# Fitting a minibinder to a DUF2383 domain

The site on this DUF2383 domain-containing protein from Clostridium perfringens poses a mixed chemical problem. Its helices present leucine, valine and isoleucine among amides and charges of both signs, so a binder must cover greasy surface while accommodating polar neighbours.

Target sequence: MLKNIFNGEINIMEAIKLGQIEMSIFEIQKNLAKSLSSKESIDNNIESIQEDMNKLLSIGSEISNMKSKNSAVINEFSQIGVVLNLLYKRMDCALDMIQKGEEKGYLELIEIGTIFSNTEKEITSIIEDKKNSILNK

Starting binder, 70 residues: MDEVEEILRKYIEKAVDNRDHFLRFFMEFIRELEEELEENGEEGEFSYEELEELADLFWDALAEFQRKKA

Predicted structure:
């Protein structure tokens, strides 16, 4: 009885945290989709792109460190975190190219933005499945 | 490991044709690698650092395959 009550409270907090991460990633993707739409948008929004990239790095670290009783769930969160970190690193590299005057940085950054948009949808699906599993137990 | 390269190529070919599933194919790649290691008597999950290396490998291989295809 008491053990199940503690597990219920932990599960609810985990679900709330996942919802917060989901919302944060969605908002970052929404902003980046606008900013990374063209060379002109990138040039006009460099600082906000960097701010969103830093948030993405922070969220990737956060989801990588989430605790769960299910080891399969921990493995998935680590993989999500690693992919978010990968996208951060590749965007950072593309911005460095742009600052050095390498025009290919724009094409790479736009392509990474497209991959991130689709990755956000995949992450949302995974998180929603986990939230439903947690709350319906 | 020849099996690792075969598994990598399998999922890179899928990912190049369907980029809206990048995360899915990466996760399937990792799962199949884990199954291959289990068949060889090696048990365990990849560390975070190993996953980072595999993610870089997967991305670089995808970029290389796309460049060769173009």
């Amino acid at each position: 009885m008491l053990k199940n009550i503690f597990n219920g409270e932990i599960n609810i907090m985990e679900a709330i945290k996942l919802g917060q991460i989901e919302m944060s990633i969605f908002e970052i993707q929404k902003n980046l989709a606008k900013s990374l739409s063209s060379k002109e948008s990138i040039d006009n929004n460099i600082e906000s792109i960097q701010e969103d990239m830093n948030k993405l790095l922070s969220i990737g670290s956060e989801i990588s460190n989430m605790k769960s009783k299910n080891s399969a769930v921990i493995n998935e969160f680590s993989q999500i975190g690693v992919v978010l970190n990968l996208l951060y690193k590749r965007m950072d590299c593309a911005l460095d190219m742009i600052q050095k005057g390498e025009e290919k940085g724009y094409l790479e950054l736009i392509e990474i933005g497209t991959i991130f948009s689709n990755t956000e949808k995949e992450i949302t699906s995974i998180i929603e499945d986990k939230k439903n599993s947690i709350l319906n137990k | 490991m020849d099996e690792v390269e075969e598994i990598l190529r399998k999922y890179i070919e899928k990912a190049v044709d369907n980029r809206d599933h990048f995360l899915r194919f990466f996760m399937e790649f990792i799962r199949e690698l884990e199954e291959e290691l289990e068949e060889n008597g090696e048990e365990g999950e990849f560390s975070y650092e190993e996953l980072e290396e595999l993610a870089d490998l997967f991305w670089d291989a995808l970029a290389e395959f796309q460049r060769k295809k173009a």

All structures and binding effects here are computed, so however plausible, they remain predictions. Each variant changes the incumbent, the best binder so far.

## Variant 1

Q: What does F46L + Q66R do to the starting binder?

A: Predicted binding is essentially unchanged, so neither change is kept. The binder's loop position 46 has no lasting target contact with either side chain. In helix 3, Gln66 only grazes target Glu111, whereas Arg66 forms a salt bridge with it, to no net benefit.

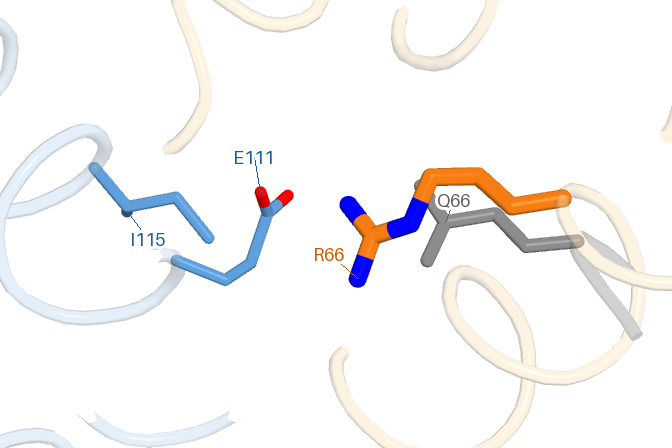
Q66R beside target Glu111 and Ile115, with the old side chain gray, the new one orange and target residues blue. These views use one predicted model apiece and draw its polar contacts as dashes; the description keeps to bonds found in a majority of the models.

## Variant 2

Q: How does D20P + L62I fare?

A: Predicted binding is stronger, and this becomes the incumbent. In the binder's loop, Asp20 rests against target Asn118; Pro20 also reaches target Thr114 and makes a backbone hydrogen bond to Asn118. Binder His21 gains a hydrogen bond to target Glu122. Proline may steady the loop, but L62I, off the interface in helix 3, could also contribute.

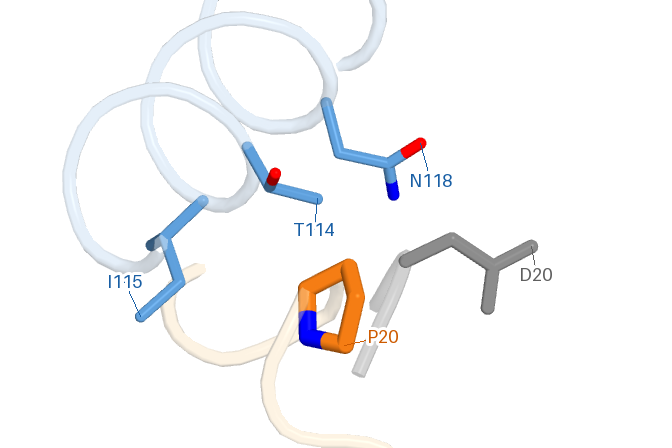
D20P with target Thr114, Ile115 and Asn118.

## Variant 3

Q: What follows from F22S + E45D?

A: The variant ranks far lower. In helix 2, the binder's Phe22 covers target Val83 and Leu86, while small, polar Ser22 merely brushes target Glu122. Binder His21 and Arg24 also lose hydrogen bonds. E45D removes only a faint loop contact with target Ser71, so the lost hydrophobic cover is the likelier cause.

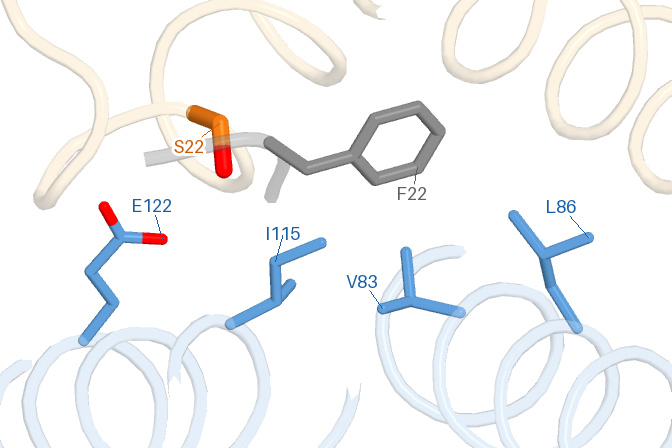
F22S with target Val83, Leu86, Ile115 and Glu122.

## Variant 4

Q: Does R24D + I30L, in helix 2, help or hurt?

A: It is expected to hurt badly. Binder Asp24 keeps arginine's backbone hydrogen bond to target Glu122 but puts a negative charge beside it, suggesting repulsion. Leu30 lies against target Gln79 as Ile30 does, though binder Phe26 loses its contact there.

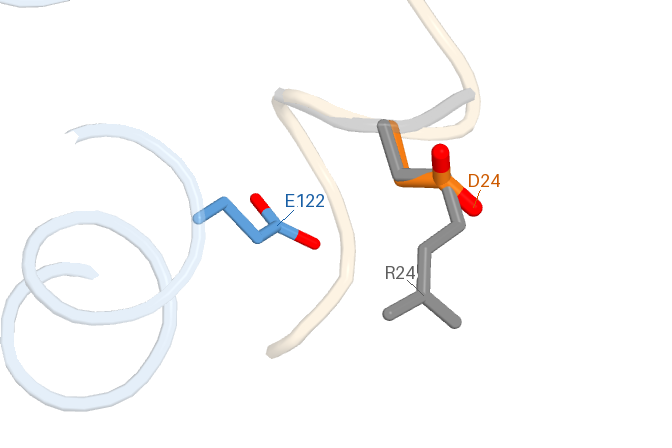
R24D beside target Glu122.

## Variant 5

Q: Where does E34Q + F65E rank?

A: It ranks higher and becomes the incumbent, retaining D20P + L62I. In binder helix 2, Glu34's hydrogen bond to target Asn75 dwindles to a glancing touch with Gln34. Position 65, in helix 3, stays off the interface, while binder Arg19 gains packing against target Ile115. These contacts do not clearly explain the gain.

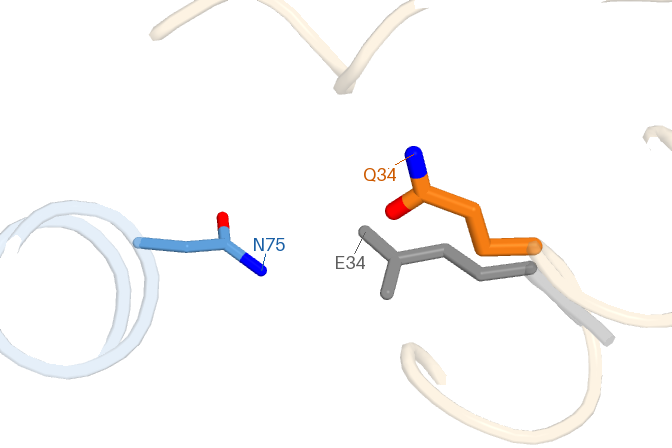
E34Q beside target Asn75.

## Variant 6

Q: What is the effect of E45N + Q66R?

A: Predicted binding holds level. The binder's loop residue Glu45, which now leans on target Asn75, loses that contact as asparagine, and Arg66 again pairs with target Glu111. The effects may be small or may cancel.

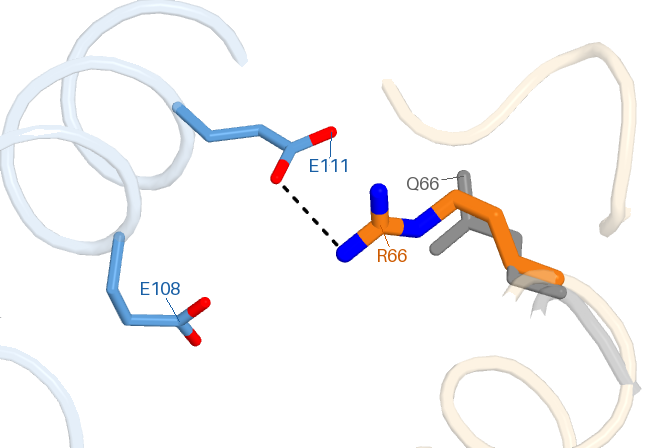
Q66R with target Glu108 and Glu111.

## Variant 7

Q: And L33I + Q66R?

A: The ranking hardly moves. Neither leucine nor isoleucine at binder position 33, in helix 2, engages the target, so the bridge from Arg66 to target Glu111 is the only new contact.

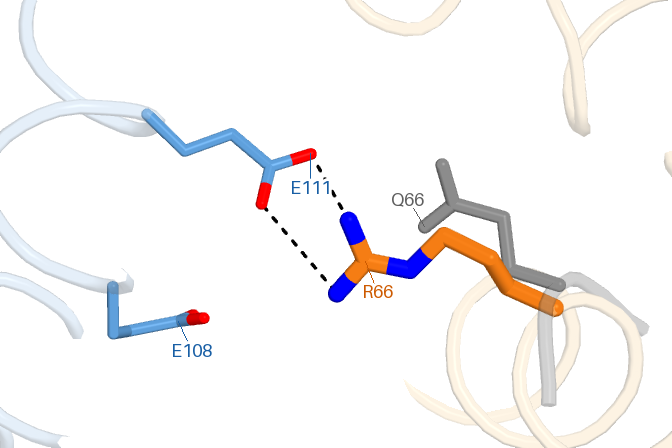
Q66R near target Glu108 and Glu111.

## Variant 8

Q: How does D2T + Q66R compare?

A: It is an equally good predicted binder, or nearly so, and the incumbent stays. Binder position 2, in helix 1, makes no lasting contact before or after. Arg66 bridges to target Glu111 once more; perhaps the cost of shedding water offsets the attraction.

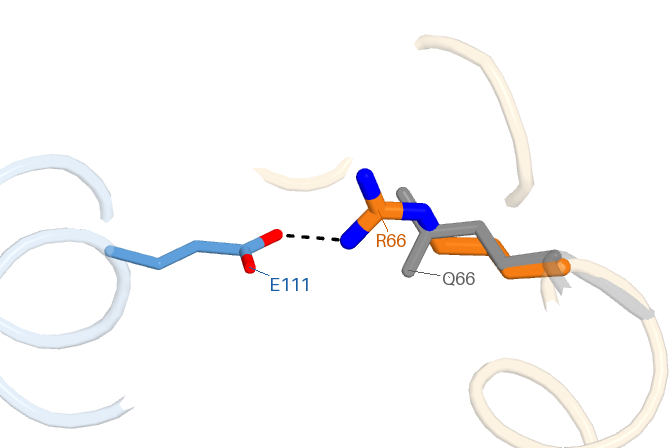
Q66R beside target Glu111.

## Variant 9

Q: What happens with F22M + D56G?

A: Predicted binding is much weaker. Binder Met22 keeps phenylalanine's contact with target Leu86 but loses Val83. In helix 3, Gly56 gives up aspartate's salt bridges to target Lys89 and Arg90, and may loosen the helix. Binder Glu52 picks up Lys89, evidently without making up the loss.

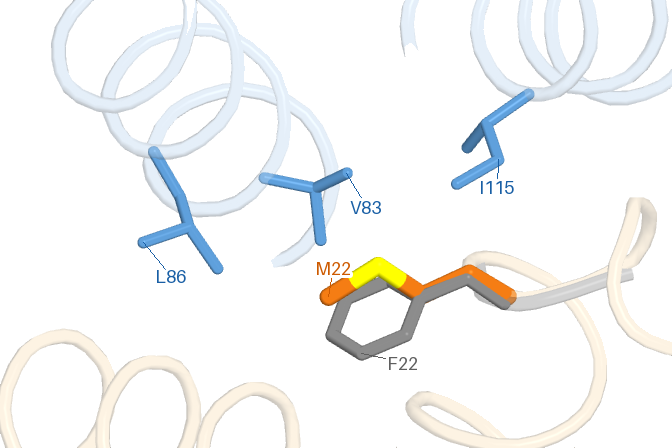
F22M with target Val83, Leu86 and Ile115.

## Variant 10

Q: How does M27L + W59Y perform?

A: It is a poorer predicted binder. In binder helix 2, Met27 spans target Glu76, Gln79 and Ile126, while Leu27 reaches only Gln79. In helix 3, Tyr59 retains tryptophan's contacts with target Leu86 and Arg90 but loses Leu87, Ile112 and Ile115. Reduced reach at either position could be responsible.

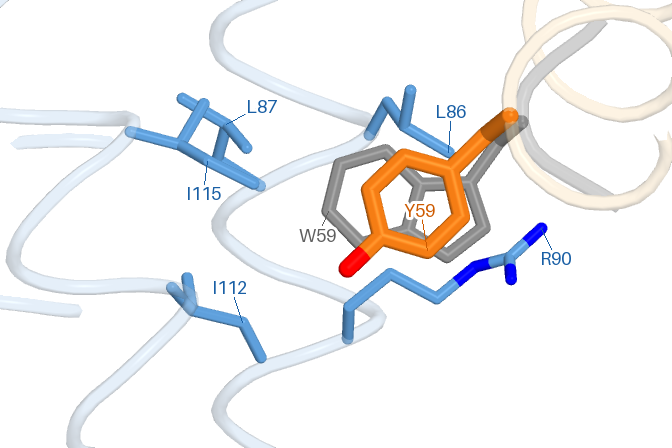
W59Y with target Leu86, Leu87, Arg90, Ile112 and Ile115.

## Variant 11

Q: What does R19T + Q66S bring?

A: The pair is expected to hurt. In the binder's loop, Thr19 still meets target Ile115 but loses arginine's packing and salt bridge with target Glu111. Ser66 sacrifices only a marginal contact with that glutamate, so position 19 probably matters more.

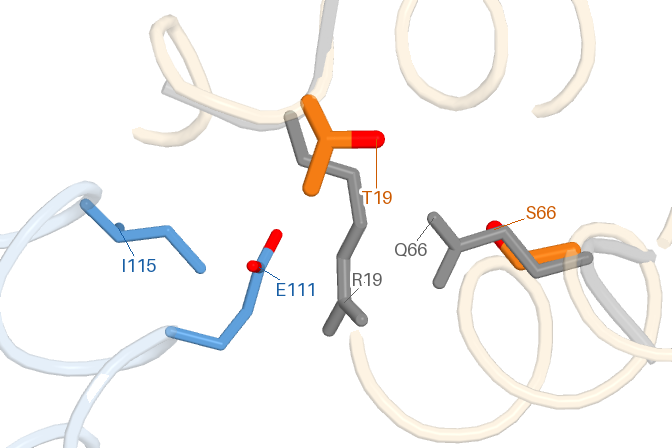
R19T + Q66S with target Glu111 and Ile115.

## Variant 12

Q: Where does F26L + D56I land?

A: It ranks far below the incumbent. In binder helix 2, Leu26 scarcely reaches target Gln79 and Val83, which phenylalanine covers. Uncharged Ile56 cannot replace aspartate's bridges to target Lys89 and Arg90. Packing and charge pairing suffer together, so their shares are unknown.

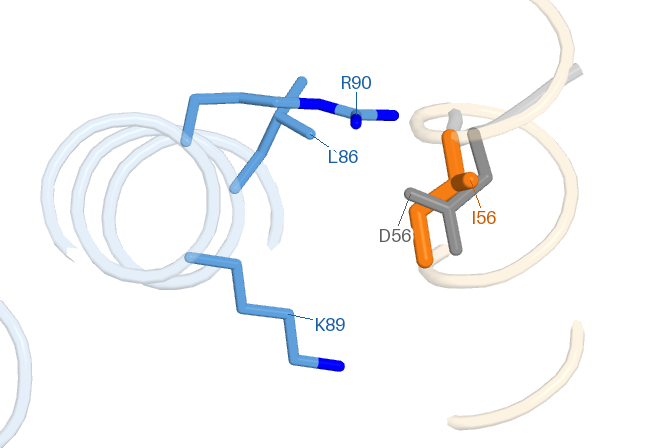
D56I with target Leu86, Lys89 and Arg90.

## Variant 13

Q: What comes of R19M + M27A?

A: Predicted binding is weaker. Binder Met19 keeps contact with target Ile115 but has no charge to offer Glu111. Short Ala27 loses target Glu76 and Ile126 and only skims Gln79. Both losses echo earlier variants, and either may account for the decline.

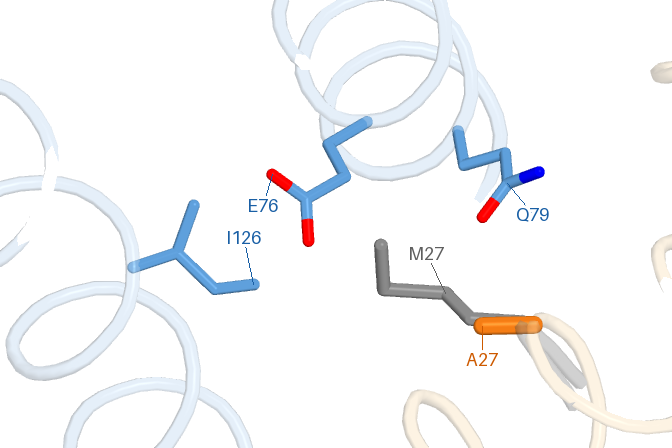
M27A with target Glu76, Gln79 and Ile126.

## Variant 14

Q: How does F22L + Y48N turn out?

A: It is a much poorer predicted binder. Binder Leu22 contacts target Ile115 instead of Val83 and Leu86. In helix 3, Asn48 trades tyrosine's packing on target Ser64 and Val82 for a hydrogen bond to Ser78. Smaller side chains seem unable to stand in for this pair of rings.

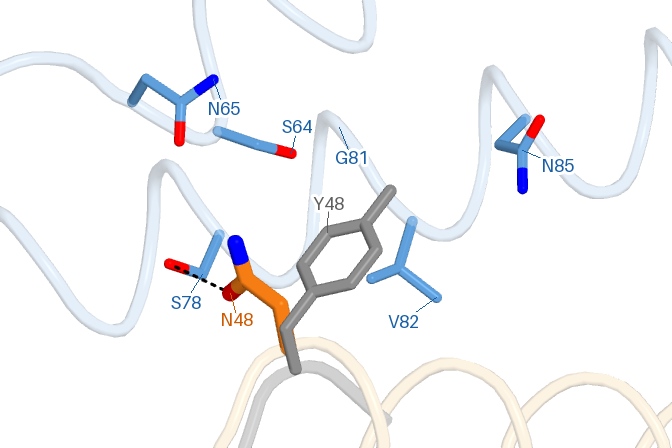
Y48N with target Ser64, Ser78 and Val82 among its neighbours.

## Variant 15

Q: What does E45F + D60E do?

A: It is expected to make little difference. Binder Phe45 extends glutamate's contact with target Asn75 to Ser71 and Ala72. In helix 3, Glu60 preserves aspartate's salt bridge to target Arg90, although binder Asp56 loses its own. Broader contact need not bring a predicted gain.

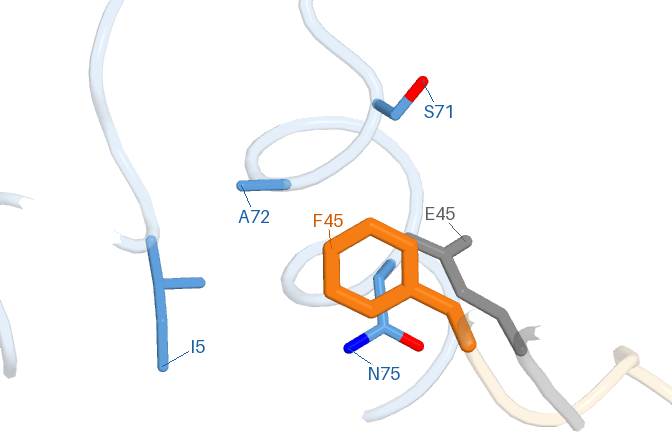
E45F with target Ile5, Ser71, Ala72 and Asn75.

## Variant 16

Q: What is the result of L23I + F26M?

A: Predicted binding is far weaker. In binder helix 2, Leu23 nestles among target Ile80, Val83, Thr119, Glu122 and Ile123. Ile23 keeps Val83 and Thr119 but shifts toward Leu87 and Ile115. Met26 leaves target Gln79 and Val83 for Leu86, and binder His21 loses its hydrogen bonds. All four side chains are hydrophobic, so shape probably matters.

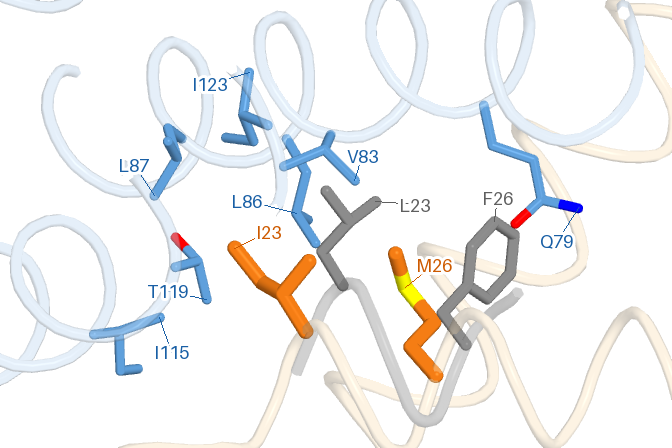
L23I + F26M with target Gln79, Val83, Leu86, Leu87, Ile115, Thr119 and Ile123.

## What the target wants

The best design is variant 5, carrying D20P + L62I + E34Q + F65E. It ranks far above the start, and its interface is predicted with confidence.

Final sequence: MDEVEEILRKYIEKAVDNRPHFLRFFMEFIRELQEELEENGEEGEFSYEELEELADLFWDAIAEEQRKKA

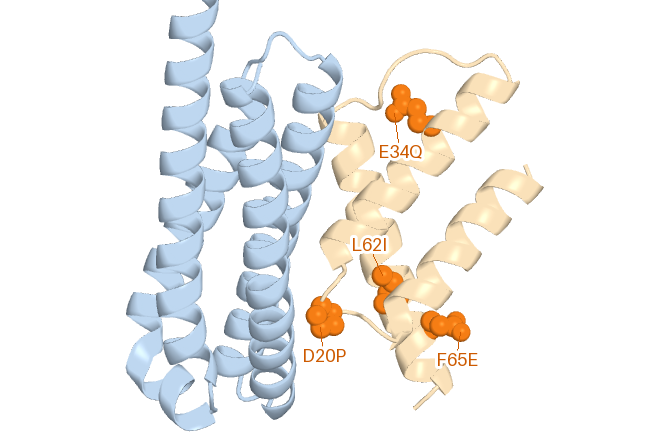
The final complex, with the target pale blue, the binder pale orange and side chains that differ from the start as orange spheres.

Because changes come in pairs, individual preferences are inferences. The predictions favor a large, closely fitted hydrophobic core: binder Phe22, Leu23 and Phe26 around target Val83, Met27 reaching target Ile126, Tyr48 on target Val82, and Trp59 across target Leu86, Leu87, Ile112 and Ile115.

Around that core, they favor a positive side chain at binder position 19 for target Glu111, and acids at 56 and 60 for target Lys89 and Arg90. Binder Pro20 and His21 supply hydrogen bonds to target Asn118 and Glu122. Binder position 45 tolerates varied chemistry, and arginine at 66 brings no evident gain.

The predictions argue against shrinking or reshaping the core side chains, removing the charges at binder positions 19 and 56, or placing an acid at 24 beside target Glu122.